Mutating a minibinder against a thermonuclease family protein

The binder covers an exposed strand and the neighboring loops of a thermonuclease family protein from Oricola cellulosilytica, a surface that mixes nonpolar side chains, charges and free backbone groups. The structures and binding effects described here all come from computation, not from measurement.

Target sequence: MPVCGSGRRFNCVVDGDTLWVDGEKIRVANIDAPEVRGRCGRESVLAAEATRRLGHLLDRKPISIRALGSDRFGRTLAVVATPDGDVGEALVRQQLAVRWRGRREPASTLCAG

Starting binder sequence: DEEYFVFPNIKGPEFLKILERLLESGQVDEAKRLIKAFEKVRGISPSLLRKIRRIFEKYKRKQ

Backbone model:
Amino acid sequence: MPVCGSGRRFNCVVDGDTLWVDGEKIRVANIDAPEVRGRCGRESVLAAEATRRLGHLLDRKPISIRALGSDRFGRTLAVVATPDGDVGEALVRQQLAVRWRGRREPASTLCAG
Amino acid sequence: DEEYFVFPNIKGPEFLKILERLLESGQVDEAKRLIKAFEKVRGISPSLLRKIRRIFEKYKRKQ
């Protein structure tokens, strides 16, 4: 699945936890991915890799969406999976996302080094 | 709860490859679930159905 461009967004990845599927904006449940415009260089590098990896996990694969509800921004909060498994879990295993703990991961955690 | 499927850039030939990989890994129930979903979303032609049946027979013989 390609990264979203400037045109109509239908099937594309925005970042490591946000994508468009058949014109619906999806937030991947239970994970927090690094921000594309990161608070430091390390966060930006991890974000780019997470975005690319999510696109690869979804490329030419059947995608199941299990909606859990909507967030206050109108995104569908969902578990997203392929026959290879839950994509959120895959990103966590690959250290490209962390499990959602009720808040955005602090910069000190992502930028420590 | 409410689960649905999409098949981005997946047509008959690509779908057959996906089914074959699932059967190779022993995921027979997932393959059957995806066939039902593909028919609901995209439909399954008689030609495609014959190819699906051939793939299932191939992997029954490997048991």
């Amino acid at each position: 699945m390609p990264v979203c461009g400037s045109g109509r967004r239908f099937n594309c990845v925005v970042d490591g936890d946000t994508l468009w599927v058949d014109g619906e904006k999806i937030r991947v449940a239970n994970i927090d991915a690094p921000e594309v415009r990161g608070r430091c260089g390390r966060e930006s590098v991890l974000a780019a890799e997470a975005t690319r990896r999510l696109g690869h996990l979804l490329d030419r694969k059947p995608i199941s969406i299990r909606a859990l509800g909507s967030d206050r921004f109108g995104r569908t909060l969902a578990v997203v999976a392929t026959p290879d498994g839950d994509v959120g879990e895959a990103l966590v295993r690959q250290q490209l996302a962390v499990r959602w703990r009720g808040r955005r991961e602090p910069a000190s955690t992502l930028c420590a080094g | 709860d409410e689960e649905y499927f999409v098949f981005p850039n997946i047509k008959g030939p690509e779908f057959l490859k996906i089914l074959e990989r699932l059967l190779e890994s022993g995921q027979v129930d997932e393959a059957k679930r995806l066939i039902k979903a593909f028919e609901k979303v995209r439909g399954i032609s008689p030609s495609l159905l014959r190819k699906i049946r051939r793939i299932f027979e191939k992997y029954k013989r490997k048991q």

The 63-residue binder lays its strand alongside target residues I63 to I65, while the following loop and two helices gather around target P62. Each candidate is compared with the baseline, the best design so far.

The first candidate carries E3P, V6D and L22K. In the binder's strand, E3 hydrogen-bonds to target S64, and V6 rests against target V21, D22 and I63. L22, in the first helix, grazes target P83. In this variant, the predicted bond with the target is far weaker, and no reliable binding arrangement emerges. Proline may distort the strand, and aspartate may be repelled by target D22.

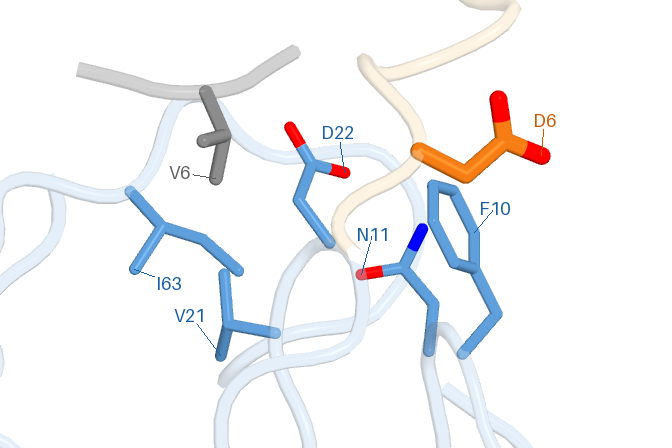
V6D laid onto the earlier pose near target V21, D22 and I63, with the old side chain gray, the new one orange and target residues blue. In every panel, a dashed line is a polar contact in that particular model; the discussion ignores those that don't recur across predictions.

Next come E2K and Y4R. E2, just before the strand, brushes target I65, R66 and A67. Y4, within the strand, hydrogen-bonds to target E24 and meets I65 through both backbone and side chain. The pair appears beneficial to predicted binding and becomes the baseline. K2 makes a backbone hydrogen bond with target A67, while R4 keeps the I65 contacts and forms a salt bridge with E24. That charge pairing is a plausible reason, though either mutation could contribute.

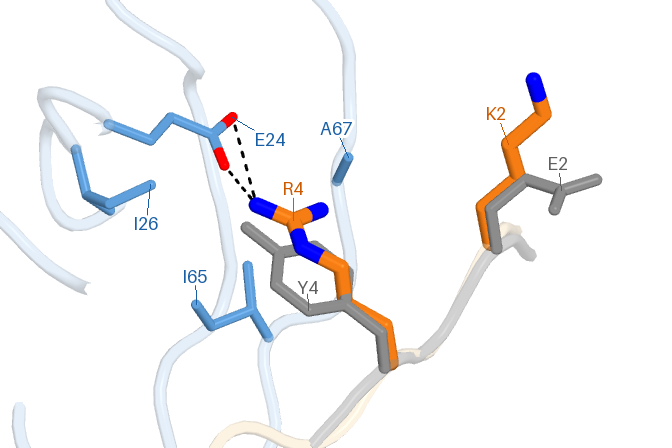
Y4R and E2K with target E24, I26, I65 and A67.

E3T, V6M and I10W follow. E3 now engages target S64 and R66, V6 touches target V21 and I63, and I10, in the loop after the strand, lies against target R60, K61 and P62. Once these mutations are made, the modelled interaction is severely undermined. The binder has no dependable placement, perhaps because methionine and tryptophan crowd their sites.

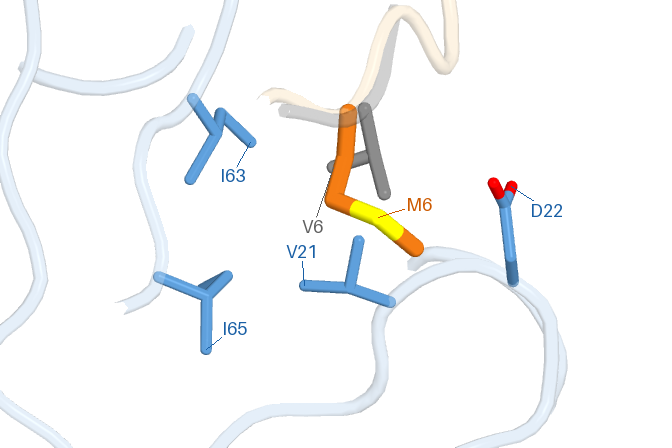
V6M with target V21, D22, I63 and I65.

Another candidate combines F5M, F7Y and I10V. Strand residue F5 leans on target S64, while loop residues F7 and I10 share target P62. Were the binder to take these on, the expected result would be a large loss of binding. Its position becomes uncertain, suggesting that even conservative changes, taken together, can upset this nonpolar cluster.

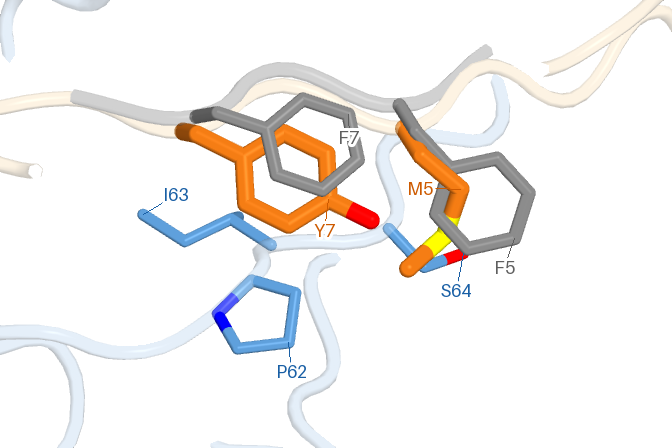
F5M and F7Y with target P62, I63 and S64.

D1E and E3Q alter the binder's N-terminal end, where D1 touches target R66, and E3 forms a salt bridge with R66 and a hydrogen bond with target S64. In this variant, the computed bond is weaker than in the baseline. E1 hardly reaches R66, Q3 merely rests against S64, and K2 loses its bond to target A67. These losses probably loosen this end of the strand.

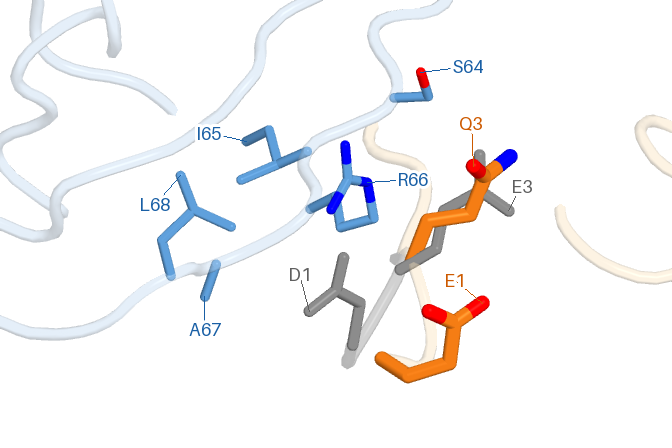
E3Q and D1E beside target residues S64 to L68.

K2R, R4Q and I18V come next. K2 bonds to the backbone of target A67, R4 engages target E24 and I65, and I18, in the first helix, touches target P62. The set appears detrimental to modelled binding. R2 and V18 preserve the old contacts, but Q4 retains only the backbone bond to I65. Losing the salt bridge and the packing at position 4 is the likeliest cost.

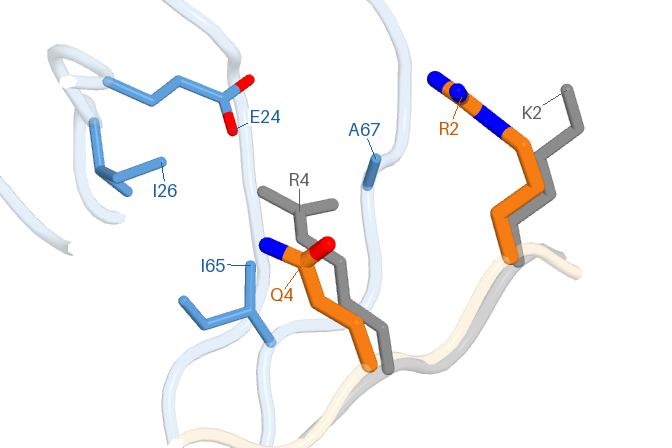
R4Q and K2R with target E24, I26, I65 and A67.

F7I, P8T and I10E all fall in the loop after the strand. F7 contacts target P62, P8 contacts target I63, and I10 spans target R60 to P62. Once they are made, the predicted interaction is badly undermined, with no credible docked structure. Removing a rigid proline and two nonpolar contacts may cost the loop its shape, whatever glutamate could gain from the positive charges nearby.

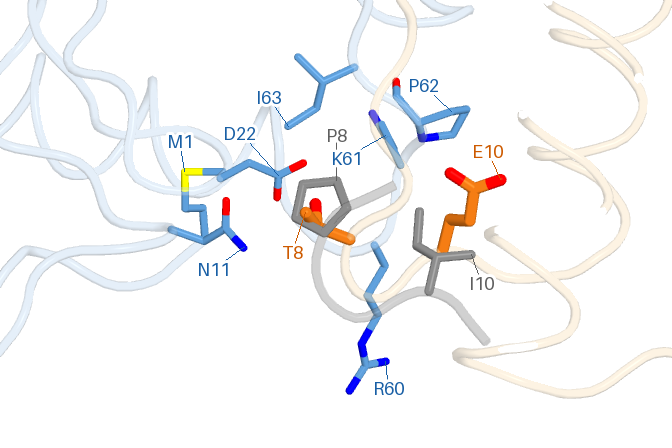
P8T and I10E near target N11 and residues R60 to I63.

The next candidate has D1W, R4I and I10D. Terminal D1 touches target R66, R4 pairs with target E24, and I10 covers target R60 to P62. Adopting them would bring a large predicted loss of binding. The model cannot settle on a complex. Isoleucine cannot form a salt bridge and aspartate offers little nonpolar surface, so both are suspects.

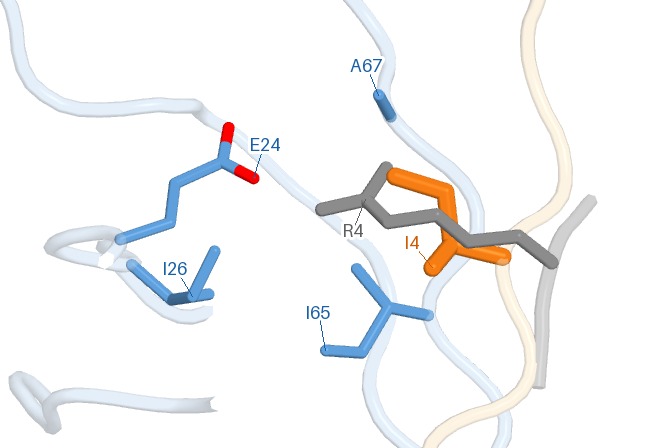
R4I with target E24, I26, I65 and A67.

R4Q now appears with E14W and L34F. R4 holds target E24 and I65, E14 in the first helix skims target R60, and L34 in the second helix touches target P62. In this variant, the predicted bond is much weaker, and the binder's placement is unreliable. R4Q was part of a milder decline earlier, which hints that the bulky aromatics add trouble of their own.

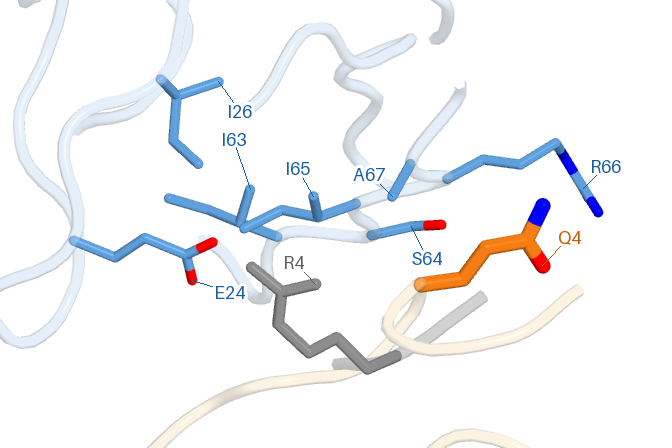
R4Q laid onto the earlier pose, with target E24, I26 and residues I63 to A67.

D1Q, V6A and E39D are tried together. D1 touches target R66, and V6 sits against target V21 and I63. E39, in the second helix, has no lasting contact. These mutations appear beneficial to computed binding and form the new baseline. Q1 reaches target L68 as well as R66, and D39 stays clear. A6 keeps only its backbone bond to I63, but R4 gains a hydrogen bond to the backbone of V21. The smaller alanine may leave room for that bond, although its effect is not isolated.

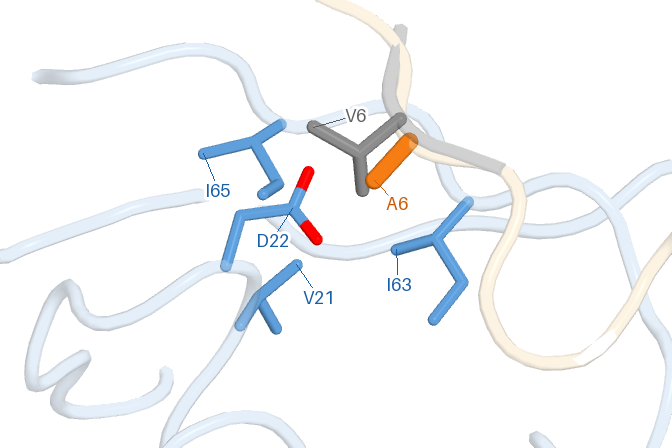
V6A with target V21, D22, I63 and I65.

S25K, L34I and V41K lie in the binder's helices. L34 touches target P62, while S25 and V41 make no stable contact. Once they are made, the predicted interaction stays about as strong, so the baseline stands. I34 still meets P62, and K25 and K41 form salt bridges with target D84 and D22, respectively. However, Q1 loses target R66 and R4 loses target V21, which may offset the gains.

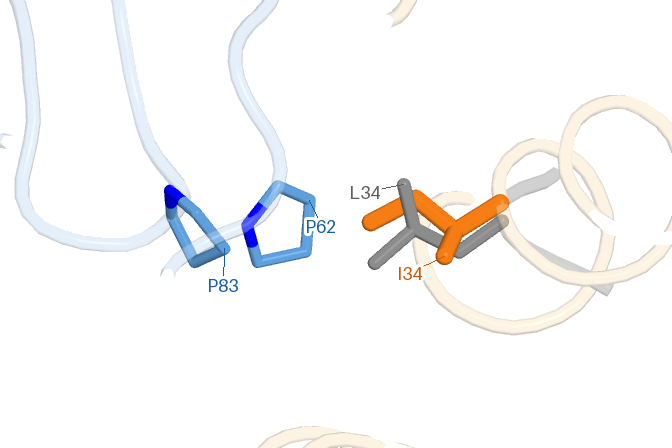
L34I with target P62 and P83.

R42K and I44L change the end of the second helix and the loop beyond it, where neither residue steadily touches the target. Were the binder to take them on, little change in binding would be expected, and the baseline is kept. The new residues also stay clear of the target, which probably explains the result.

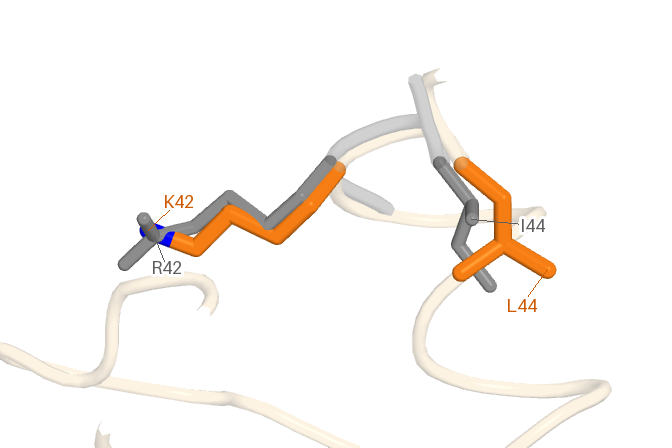
R42K and I44L, with no target residue close enough to be drawn.

Then come K2R, A6R and I18L. In this baseline K2 only brushes target I65 to A67, A6 bonds to the backbone of target I63, and I18 touches target P62. In this variant, the modelled bond is far weaker. R2 and L18 keep similar contacts. R6 lies against target V21 and forms a salt bridge with D22, yet R4 loses its bond to V21. A long side chain at position 6 may get in the way of R4.

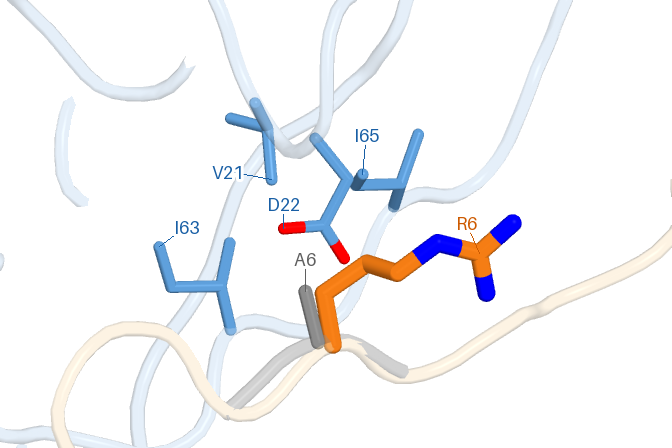
A6R with target V21, D22, I63 and I65.

R4Y and A6V restore two starting residues in the strand. R4 engages target V21, E24 and I65, while A6 bonds to target I63. The reversal appears detrimental to predicted binding. V6 regains side-chain contact with V21, D22 and I63, but Y4 has only a hydrogen bond to E24 in place of the salt bridge, and none to V21. The arginine's bonds seem worth more than the valine's packing.

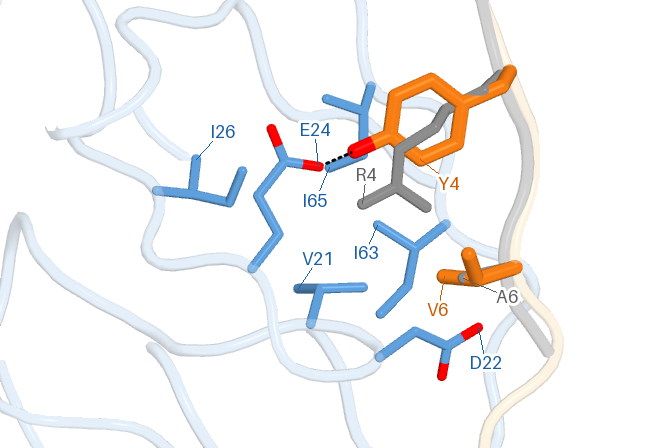
R4Y and A6V with target V21, D22, E24, I63 and I65.

E3R, I10Q and E14D follow. E3 hydrogen-bonds to target S64, I10 covers target R60 to P62, and E14 lightly touches R60. Once they are made, the computed interaction is undermined. Q10 keeps the same neighbors, R3 meets target R66, and salt bridges join D14 to R60 and binder R21 to target D84. Against that, the S64 bond, the R4 bond to target V21 and the Q1 contact with R66 disappear. These losses, or the more polar residue at position 10, may outweigh the additions.

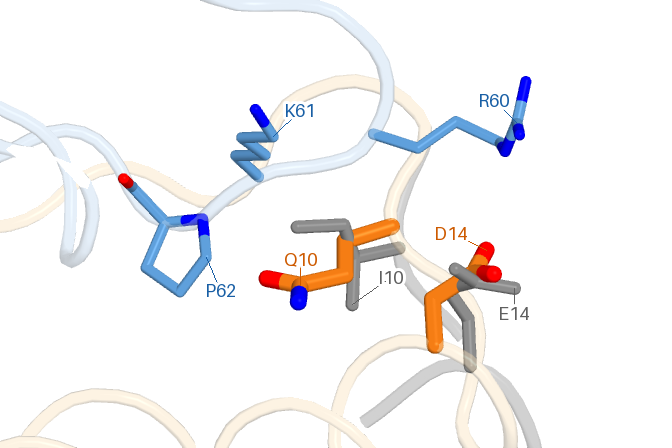
I10Q and E14D with target R60, K61 and P62.

Another candidate brings F5R, F7L and E14M. F5 rests on target S64, F7 on target P62, and E14 grazes target R60. Taking these on would mean a large expected loss of binding. R5 and L7 keep their partners and M14 makes no lasting contact, while E3 trades its S64 hydrogen bond for contact with target R66. These shifts hardly explain so large a drop, but the aromatic rings may help hold the binder's shape.

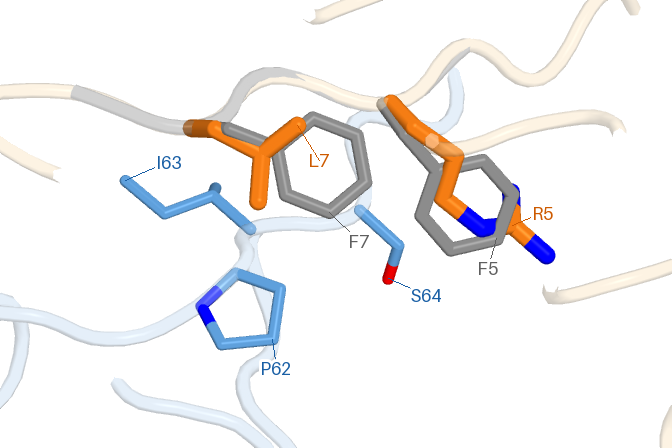
F5R and F7L with target P62, I63 and S64.

K17R, Q27R and K60E sit in the binder's first helix, the loop after it and the third helix, respectively. None of the old residues has a stable target contact. In this variant, the predicted bond is stronger than in the baseline, and all three are kept. R17 and E60 remain out of contact, while R27 hydrogen-bonds to the backbone of target P83. Arginine's reach plausibly adds an anchor at the rim, though the other mutations may help indirectly.

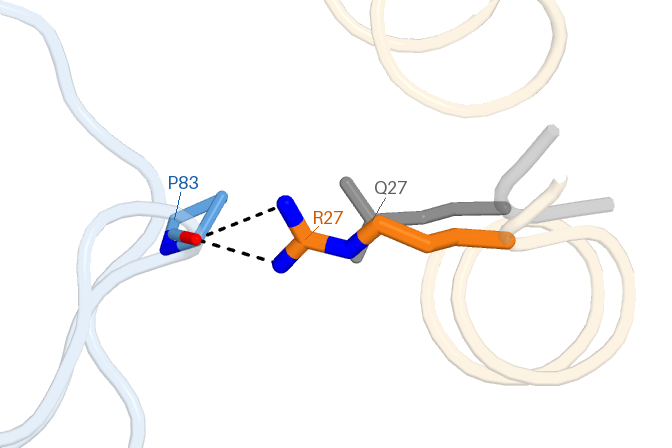
Q27R with target P83.

This design is the best overall, carrying D1Q, E2K, Y4R, V6A, K17R, Q27R, E39D and K60E. Its interface is modelled with confidence, and its predicted binding is far better than at the start.

Final binder sequence: QKERFAFPNIKGPEFLRILERLLESGRVDEAKRLIKAFDKVRGISPSLLRKIRRIFEKYERKQ

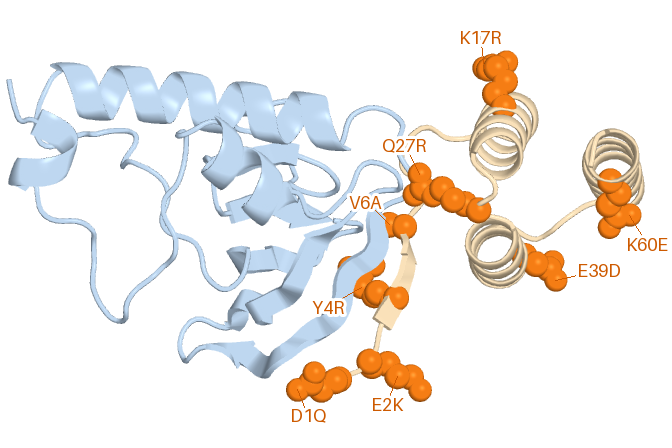
The final complex, with the target pale blue, the binder pale orange and side chains that differ from the start as orange spheres.

For this target, the predictions favor backbone pairing of binder positions 2, 4 and 6 with target A67, I65 and I63. They favor arginine at 4, reaching target E24 and the V21 backbone, beside a small residue at 6, with glutamate at 3 bonding to target S64. Around target P62 they favor nonpolar side chains, namely F7, I10, I18 and leucine or isoleucine at 34, flanked by F5 and P8. Arginine at 27 offers a further bond to target P83.

Because the mutations came in groups, the warnings apply to combinations. The predictions disfavor those that put a bulky or charged residue at 6, remove R4, or replace F5, F7 or I10, and they give little reason to add a salt bridge at the expense of the strand's existing bonds.